# Nanobody substitutions against an HPt domain-containing protein

The target is an HPt domain-containing protein from Glaciimonas sp. PCH181, and the sequence used may be one domain of it. The site considered here is a largely helical surface with an adjoining loop, bearing a mixture of charged, polar and hydrophobic side chains.

Target sequence: MGAKTMMENAEENTGPDAELALLIQALGRDYADKLPAKFAQMFAALQNVRDNLDNALKRKEAVSELFHLLHSLSGSAGSFGFNTLGAQARQLEHKMTATMAADVWSESALTELRVGLSELEAHLPVMTIANPQQQDA

Starting binder, a 118-residue nanobody (VHH): QVQLVQSGGGLVQAGGSLRLSCAASVRISSLYLIGWYRQAPGKQRELVADIGGDGDIYYADSGKGRFTISRDNAKNTVYLQMNRLKPEDTAVYYCHALLPSTPFSSAWGQGTQVTVSS

Here is the predicted structure of the unmutated complex.
Amino acid sequence: MGAKTMMENAEENTGPDAELALLIQALGRDYADKLPAKFAQMFAALQNVRDNLDNALKRKEAVSELFHLLHSLSGSAGSFGFNTLGAQARQLEHKMTATMAADVWSESALTELRVGLSELEAHLPVMTIANPQQQDA
Amino acid sequence: QVQLVQSGGGLVQAGGSLRLSCAASVRISSLYLIGWYRQAPGKQRELVADIGGDGDIYYADSGKGRFTISRDNAKNTVYLQMNRLKPEDTAVYYCHALLPSTPFSSAWGQGTQVTVSS
Repeated sequence: MGAKTMMENAEENTGPDAELALLIQALGRDYADKLPAKFAQMFAALQNVRDNLDNALKRKEAVSELFHLLHSLSGSAGSFGFNTLGAQARQLEHKMTATMAADVWSESALTELRVGLSELEAHLPVMTIANPQQQDA
Repeated sequence: QVQLVQSGGGLVQAGGSLRLSCAASVRISSLYLIGWYRQAPGKQRELVADIGGDGDIYYADSGKGRFTISRDNAKNTVYLQMNRLKPEDTAVYYCHALLPSTPFSSAWGQGTQVTVSS
């Protein structure tokens, strides 16, 4: 009876729209599972900027890595159902572009970026994300 | 190296309009972003607006609702339409592009003076 009930639920969920919805949920869960590692990479890159303030080449390389990661987040999160995360990441990306244009990496600029990254991470969906269409569910 | 050549600007009465242009030596779509900064005498340079290679647009609060950034990819040119100008908009306006090289690098236009008389 348990196997028939599980088959019955699977059959009820096998319509084209239901199959698409399950695929989307799986893709969103997989994306969300990778976000903590992506944030760790962004924090490490920000630390490399701070550690290399007197080495323009290494500083610019660390800035490029941080910006690439942040840009990737801002461009992809909405496609996986995390529109709020994506929009917030876009806001932080623009603050970073102004700092990059000025090429002035003061302590206040670095702190603002670190706080911005921390605020983004604090609002990450918990591991209990059930549906990629739900932001911060 | 990317070159940015600016045109437009000048003297205008408050309430008037000006259009700035910035022609790039490369396709706009090959840039990470392109837009404008401005610097008033005695003030720090500040972002006004930019547009990404993908077309995404950002406006700083100072010109939001009065300024419009646009691009013409066929001419490799980006425009800043400035309406309802105020004396506070008086500044040198600089075109800026962020290139997707590794590491990222900036290109700047030569600057153009905008003066808004009261």

All structures and binding effects described here are predicted by computation, and none is measured in the laboratory. Residues are numbered sequentially along each chain, without an antibody numbering scheme. Each round makes one substitution in the parent, the best design so far, and is judged against it. The starting design cannot be placed reliably on the target, so no contacts are assigned to it.

## Round 1: Y32L

For Y32L in CDR1, the predicted effect on binding is unfavorable. Leucine removes the aromatic ring and its hydroxyl, but neither design has a dependable pose from which to explain the loss. The parent keeps Y32.

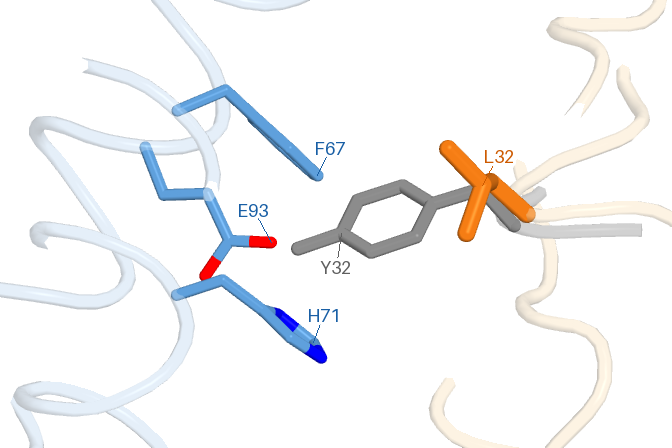
Y32L with target F67, H71 and E93, showing the old side chain in gray, the new one in orange and target residues in blue. Throughout, dashed lines are the polar contacts of just the one model drawn; only those that persist from model to model count as bonds in the text.

## Round 2: P103R

Our calculations indicate that P103R in CDR3 disfavors complex formation. A rigid proline gives way to a long, positively charged side chain. The binding geometry stays uncertain, and the substitution is dropped.

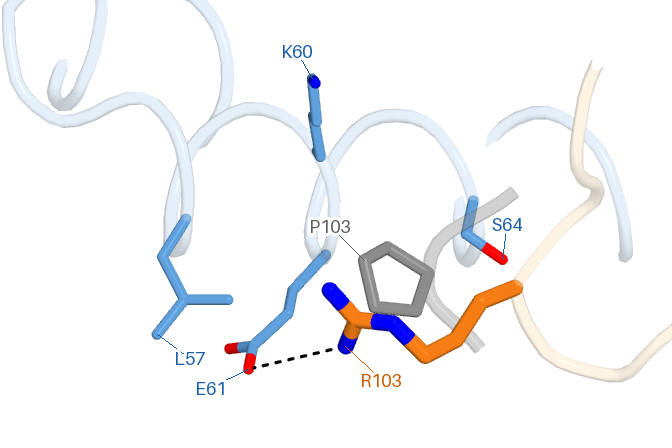
P103R with target L57, K60, E61 and S64.

## Round 3: F104D

When F104D is introduced into CDR3, the modelled complex is weaker. Aspartate is much costlier to bury than phenylalanine, which may account for the result, although there are no reliable contacts to confirm this. The parent is unchanged.

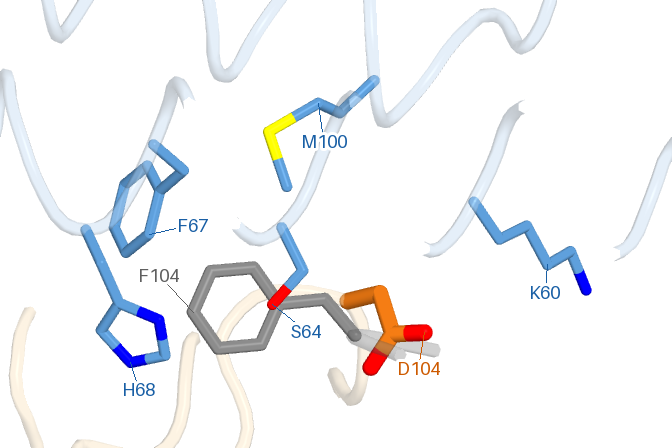
F104D with target K60, S64, F67, H68 and M100.

## Round 4: P103S

With P103S in place, the binder is predicted to bind more loosely. A small, neutral residue loses ground as arginine does, so bulk and charge are unlikely to be the whole explanation. Proline stays.

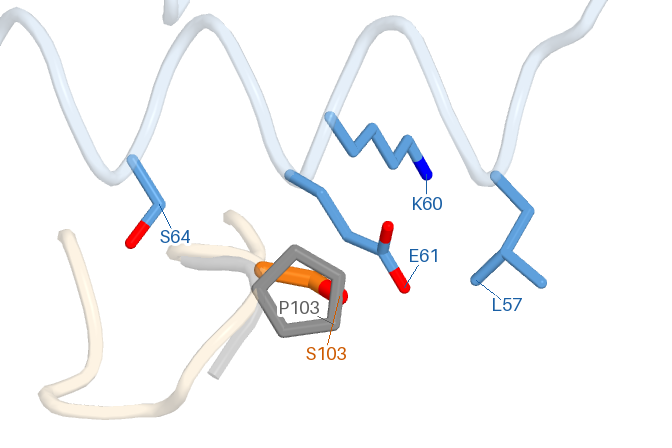
P103S with target L57, K60, E61 and S64.

## Round 5: P103G

For P103G, the computed verdict is unfavorable, and the parent stands. Glycine removes the side chain and frees the backbone. The pose remains unresolved, but losses with three dissimilar replacements suggest that proline usefully restrains CDR3.

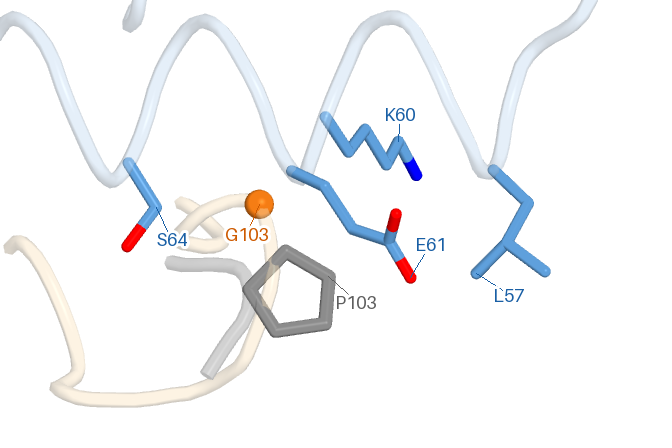
P103G with target L57, K60, E61 and S64.

## Round 6: Y32K

The calculations indicate that Y32K disfavors association with the target. Lysine puts a flexible, charged chain in place of the flat CDR1 ring. No trustworthy contacts explain the effect, and the substitution is discarded.

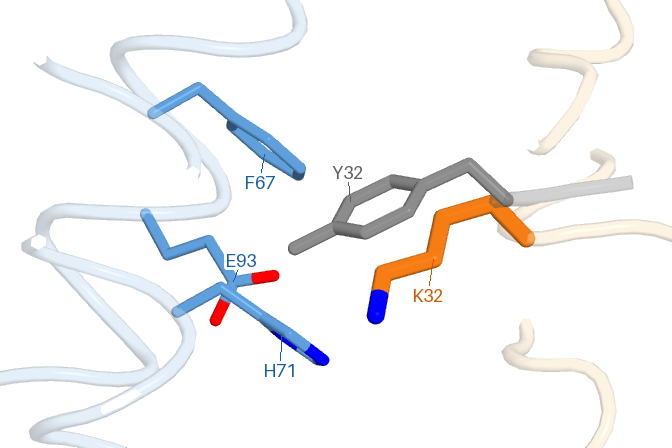
Y32K with target F67, H71 and E93.

## Round 7: Y32Q

When Y32Q is introduced, the predicted complex is weaker, so tyrosine is retained. Hydrophobic, charged and neutral polar replacements all fall short. This points to a role for the tyrosine ring or its hydroxyl, though the binder's placement is still uncertain.

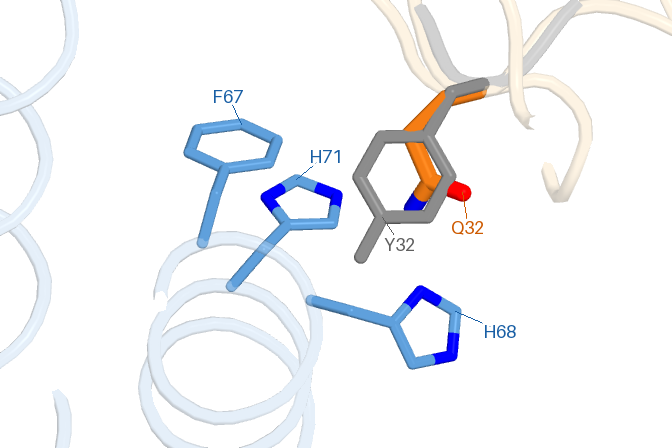
Y32Q with target F67, H68 and H71, with the old binder laid onto the new pose.

## Round 8: I34V

With I34V in CDR1, the binder is expected to bind about as before. Valine keeps the branched, hydrophobic character with one carbon fewer, a difference that appears to be tolerated. No clear pose emerges, and the parent keeps I34.

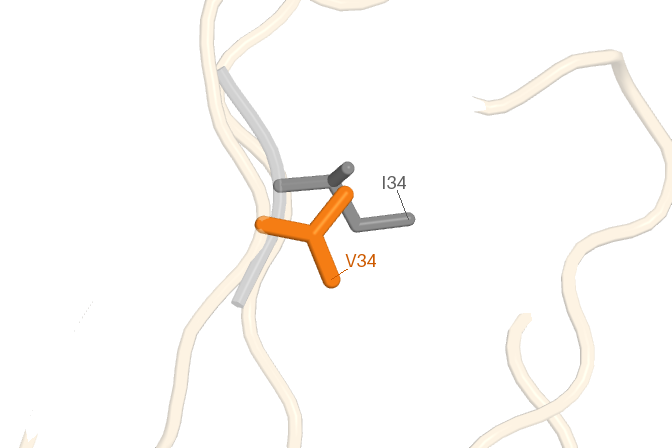
I34V, with no target residue close enough to be drawn.

## Round 9: Y58L

For Y58L in CDR2, the predicted binding verdict is unfavorable. The side chain becomes smaller and purely aliphatic, but without a settled pose the loss cannot be traced to an interaction. The substitution is set aside.

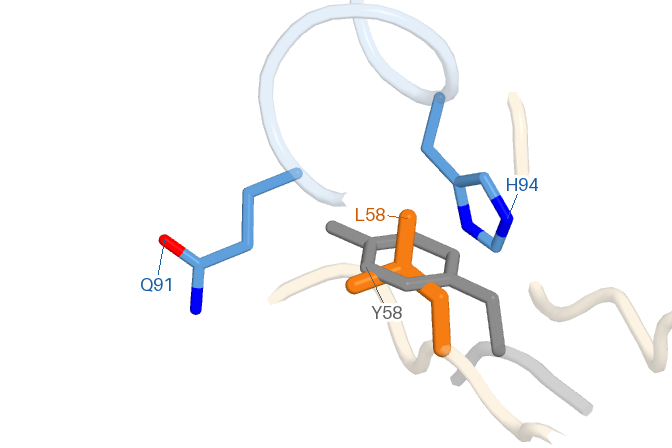
Y58L with target Q91 and H94.

## Round 10: L98I

Our calculations indicate that L98I in CDR3 disfavors complex formation. The two residues are isomers, so side-chain shape or backbone preference may matter here, though the models are too uncertain to say which. L98 remains.

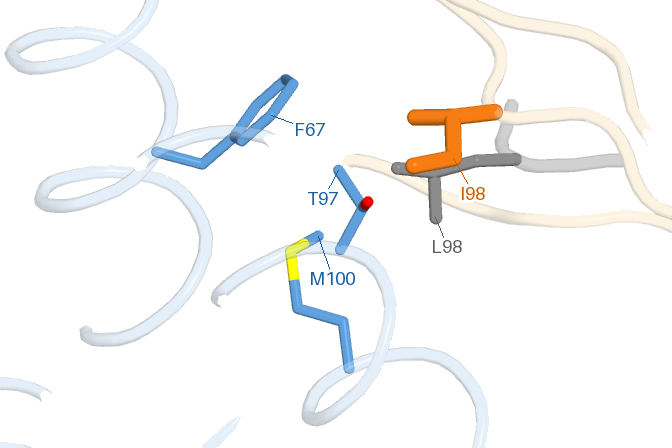
L98I with target F67, T97 and M100.

## Round 11: H96D

When H96D is introduced at the base of CDR3, the modelled complex is weaker. A short, negatively charged side chain replaces the imidazole ring. The interface is too poorly defined to show a cause, and the starting design remains the parent.

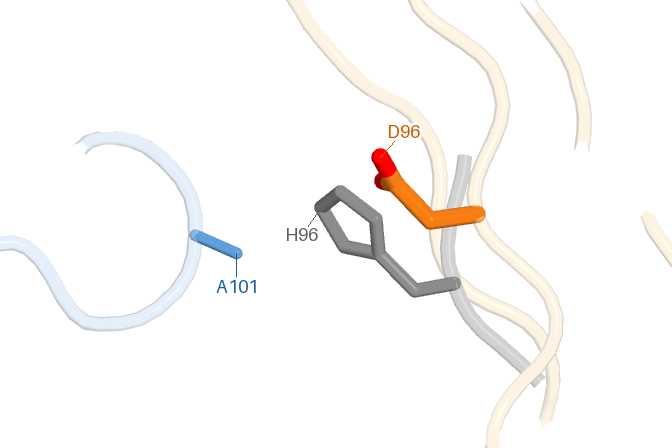
H96D with target A101.

## Round 12: S106N

Once S106N is made in CDR3, the binder is predicted to bind far more tightly. The nanobody now takes a well-defined pose, in which N106 forms a hydrogen bond to the backbone of target M100.

Asparagine reaches farther than serine, and its amide is well suited to pairing with exposed backbone groups near the end of a helix, where target M100 lies. This bond plausibly anchors CDR3, although the gain may reflect the settling of the whole interface. The variant becomes the parent.

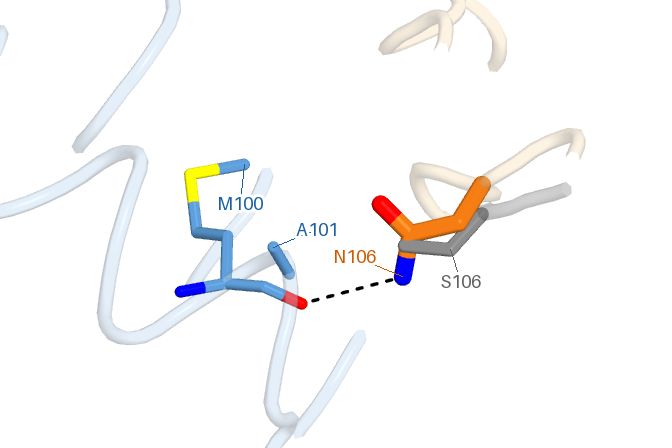
S106N with target M100 and A101.

## Round 13: P103N

For P103N, the computed effect on binding is unfavorable. In the parent, P103 rests against target K60 and E61. N103 keeps the E61 contact and loses K60, while touching target S64 and hydrogen bonding to it through its own backbone. Elsewhere, binder F104 loses its backbone hydrogen bond to S64, and the salt bridge between binder D54 and target R90 disappears.

These wider changes fit the inference that proline holds the loop in a useful shape, which none of its four replacements would enforce. The parent keeps P103.

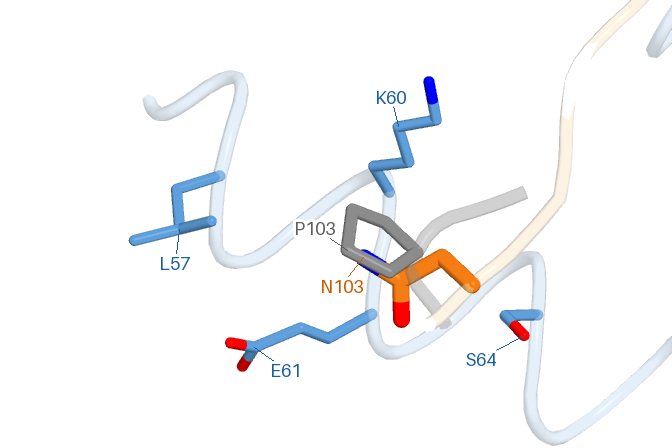
P103N with target L57, K60, E61 and S64.

## Round 14: F104W

Our calculations indicate that F104W favors complex formation. F104 lies against target K60, V63 and M100, and its backbone hydrogen bonds to target S64. W104 keeps those three packing partners and also packs against target S64, D103 and W105. The bond to S64 gives way to two with K60, one from the backbone of W104 and one to the backbone of K60.

Binder N106 also gains contact with target A101 and a hydrogen bond to its backbone. In exchange, binder Y32 loses contact with target H71, and target R90 loses both its salt bridge to binder D54 and its packing with binder D56.

The larger indole probably fills this partly hydrophobic patch well enough to outweigh those losses, which agrees with the poorer result for aspartate. W104 is carried forward with N106.

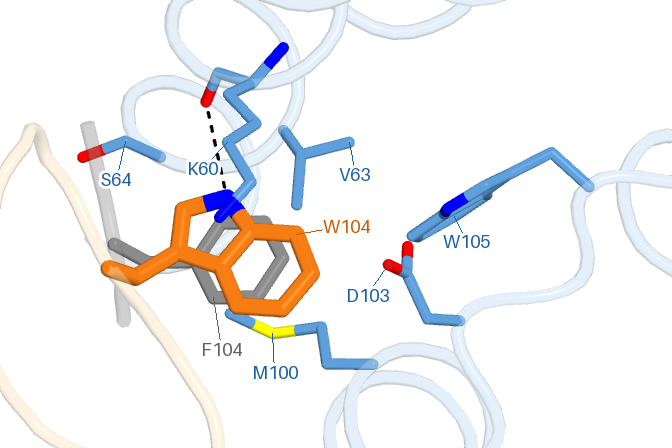
F104W with target K60, V63, S64, M100, D103 and W105.

## Round 15: Y58L

When Y58L is introduced into the current parent, the predicted complex is weaker, as in round 9. Both tyrosine and leucine sit against target H94, and binder framework residue L47 gains a contact with it, so the contacts do not explain the loss. Leucine may be a poorer partner for a polar aromatic ring. The substitution is dropped.

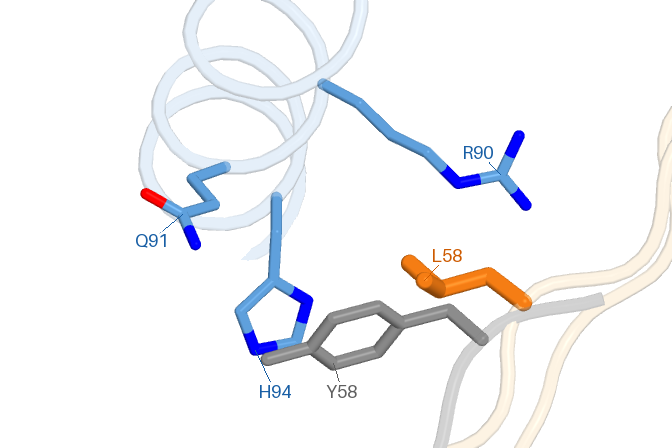
Y58L with target R90, Q91 and H94.

## Round 16: Y58N

With Y58N in place, the binder is predicted to bind more tightly. N58 preserves the packing of Y58 against target H94 and adds a hydrogen bond to it. Nearby in CDR2, D54 regains its salt bridge with target R90, while D56 packs against R90 again and forms a hydrogen bond to H94.

Smaller size alone is an unlikely cause, since leucine is also smaller than tyrosine. The compact amide more probably suits the histidine while letting the acidic loop settle against the helix. The substitution is kept.

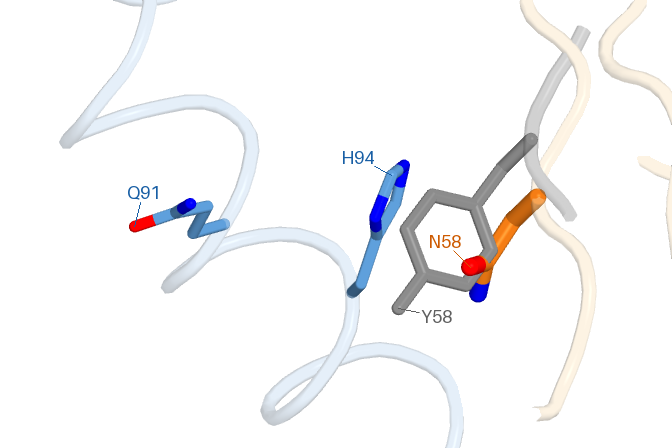
Y58N with target Q91 and H94.

## The design with Y58N, F104W and S106N

The best design overall carries Y58N, F104W and S106N. Its predicted binding is far better than that of the starting nanobody, and its interface is modelled with confidence.

Final sequence: QVQLVQSGGGLVQAGGSLRLSCAASVRISSLYLIGWYRQAPGKQRELVADIGGDGDINYADSGKGRFTISRDNAKNTVYLQMNRLKPEDTAVYYCHALLPSTPWSNAWGQGTQVTVSS

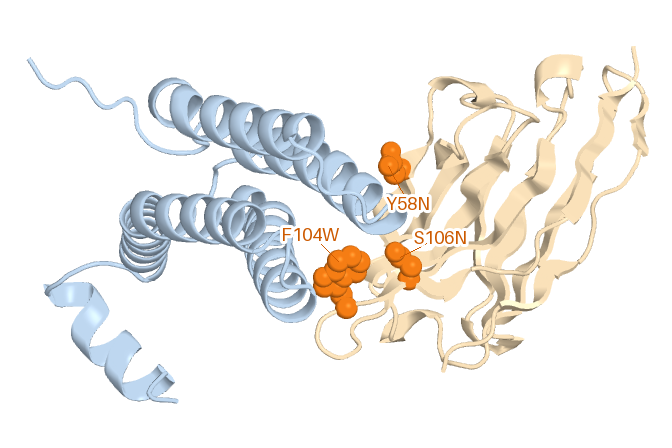
The whole final complex, with the target in pale blue, the binder in pale orange and the side chains changed by Y58N, F104W and S106N as orange spheres.

## What this target wants from a binder

In CDR3, the predictions favor an amide at position 106 that can hydrogen bond to the backbone of target M100 and A101. They also favor a large aromatic residue at 104, where tryptophan spans the patch formed by target K60, V63, S64, M100, D103 and W105, and a proline just before it against K60.

In CDR2, the favored chemistry is polar. Asparagine at 58 pairs with target H94, D54 and D56 form salt bridges with target R90, and D56 also bonds to H94. In CDR1, Y32 lies against target F67 and H68 and hydrogen bonds to the latter.

Packing completes the modelled interface: binder L33 and L98 meet target T97, L98 also meets target M100, and binder Y37, H96 and W108 gather around target A101. The roles of L33, Y37, D54, D56 and W108 rest on modelled contacts alone, since none is substituted.

The predictions argue against leucine at binder position 58 and against replacing P103. They also disfavor aspartate at 96 or 104, isoleucine at 98, and leucine, lysine or glutamine at 32, although these last comparisons come only from designs without a reliable pose.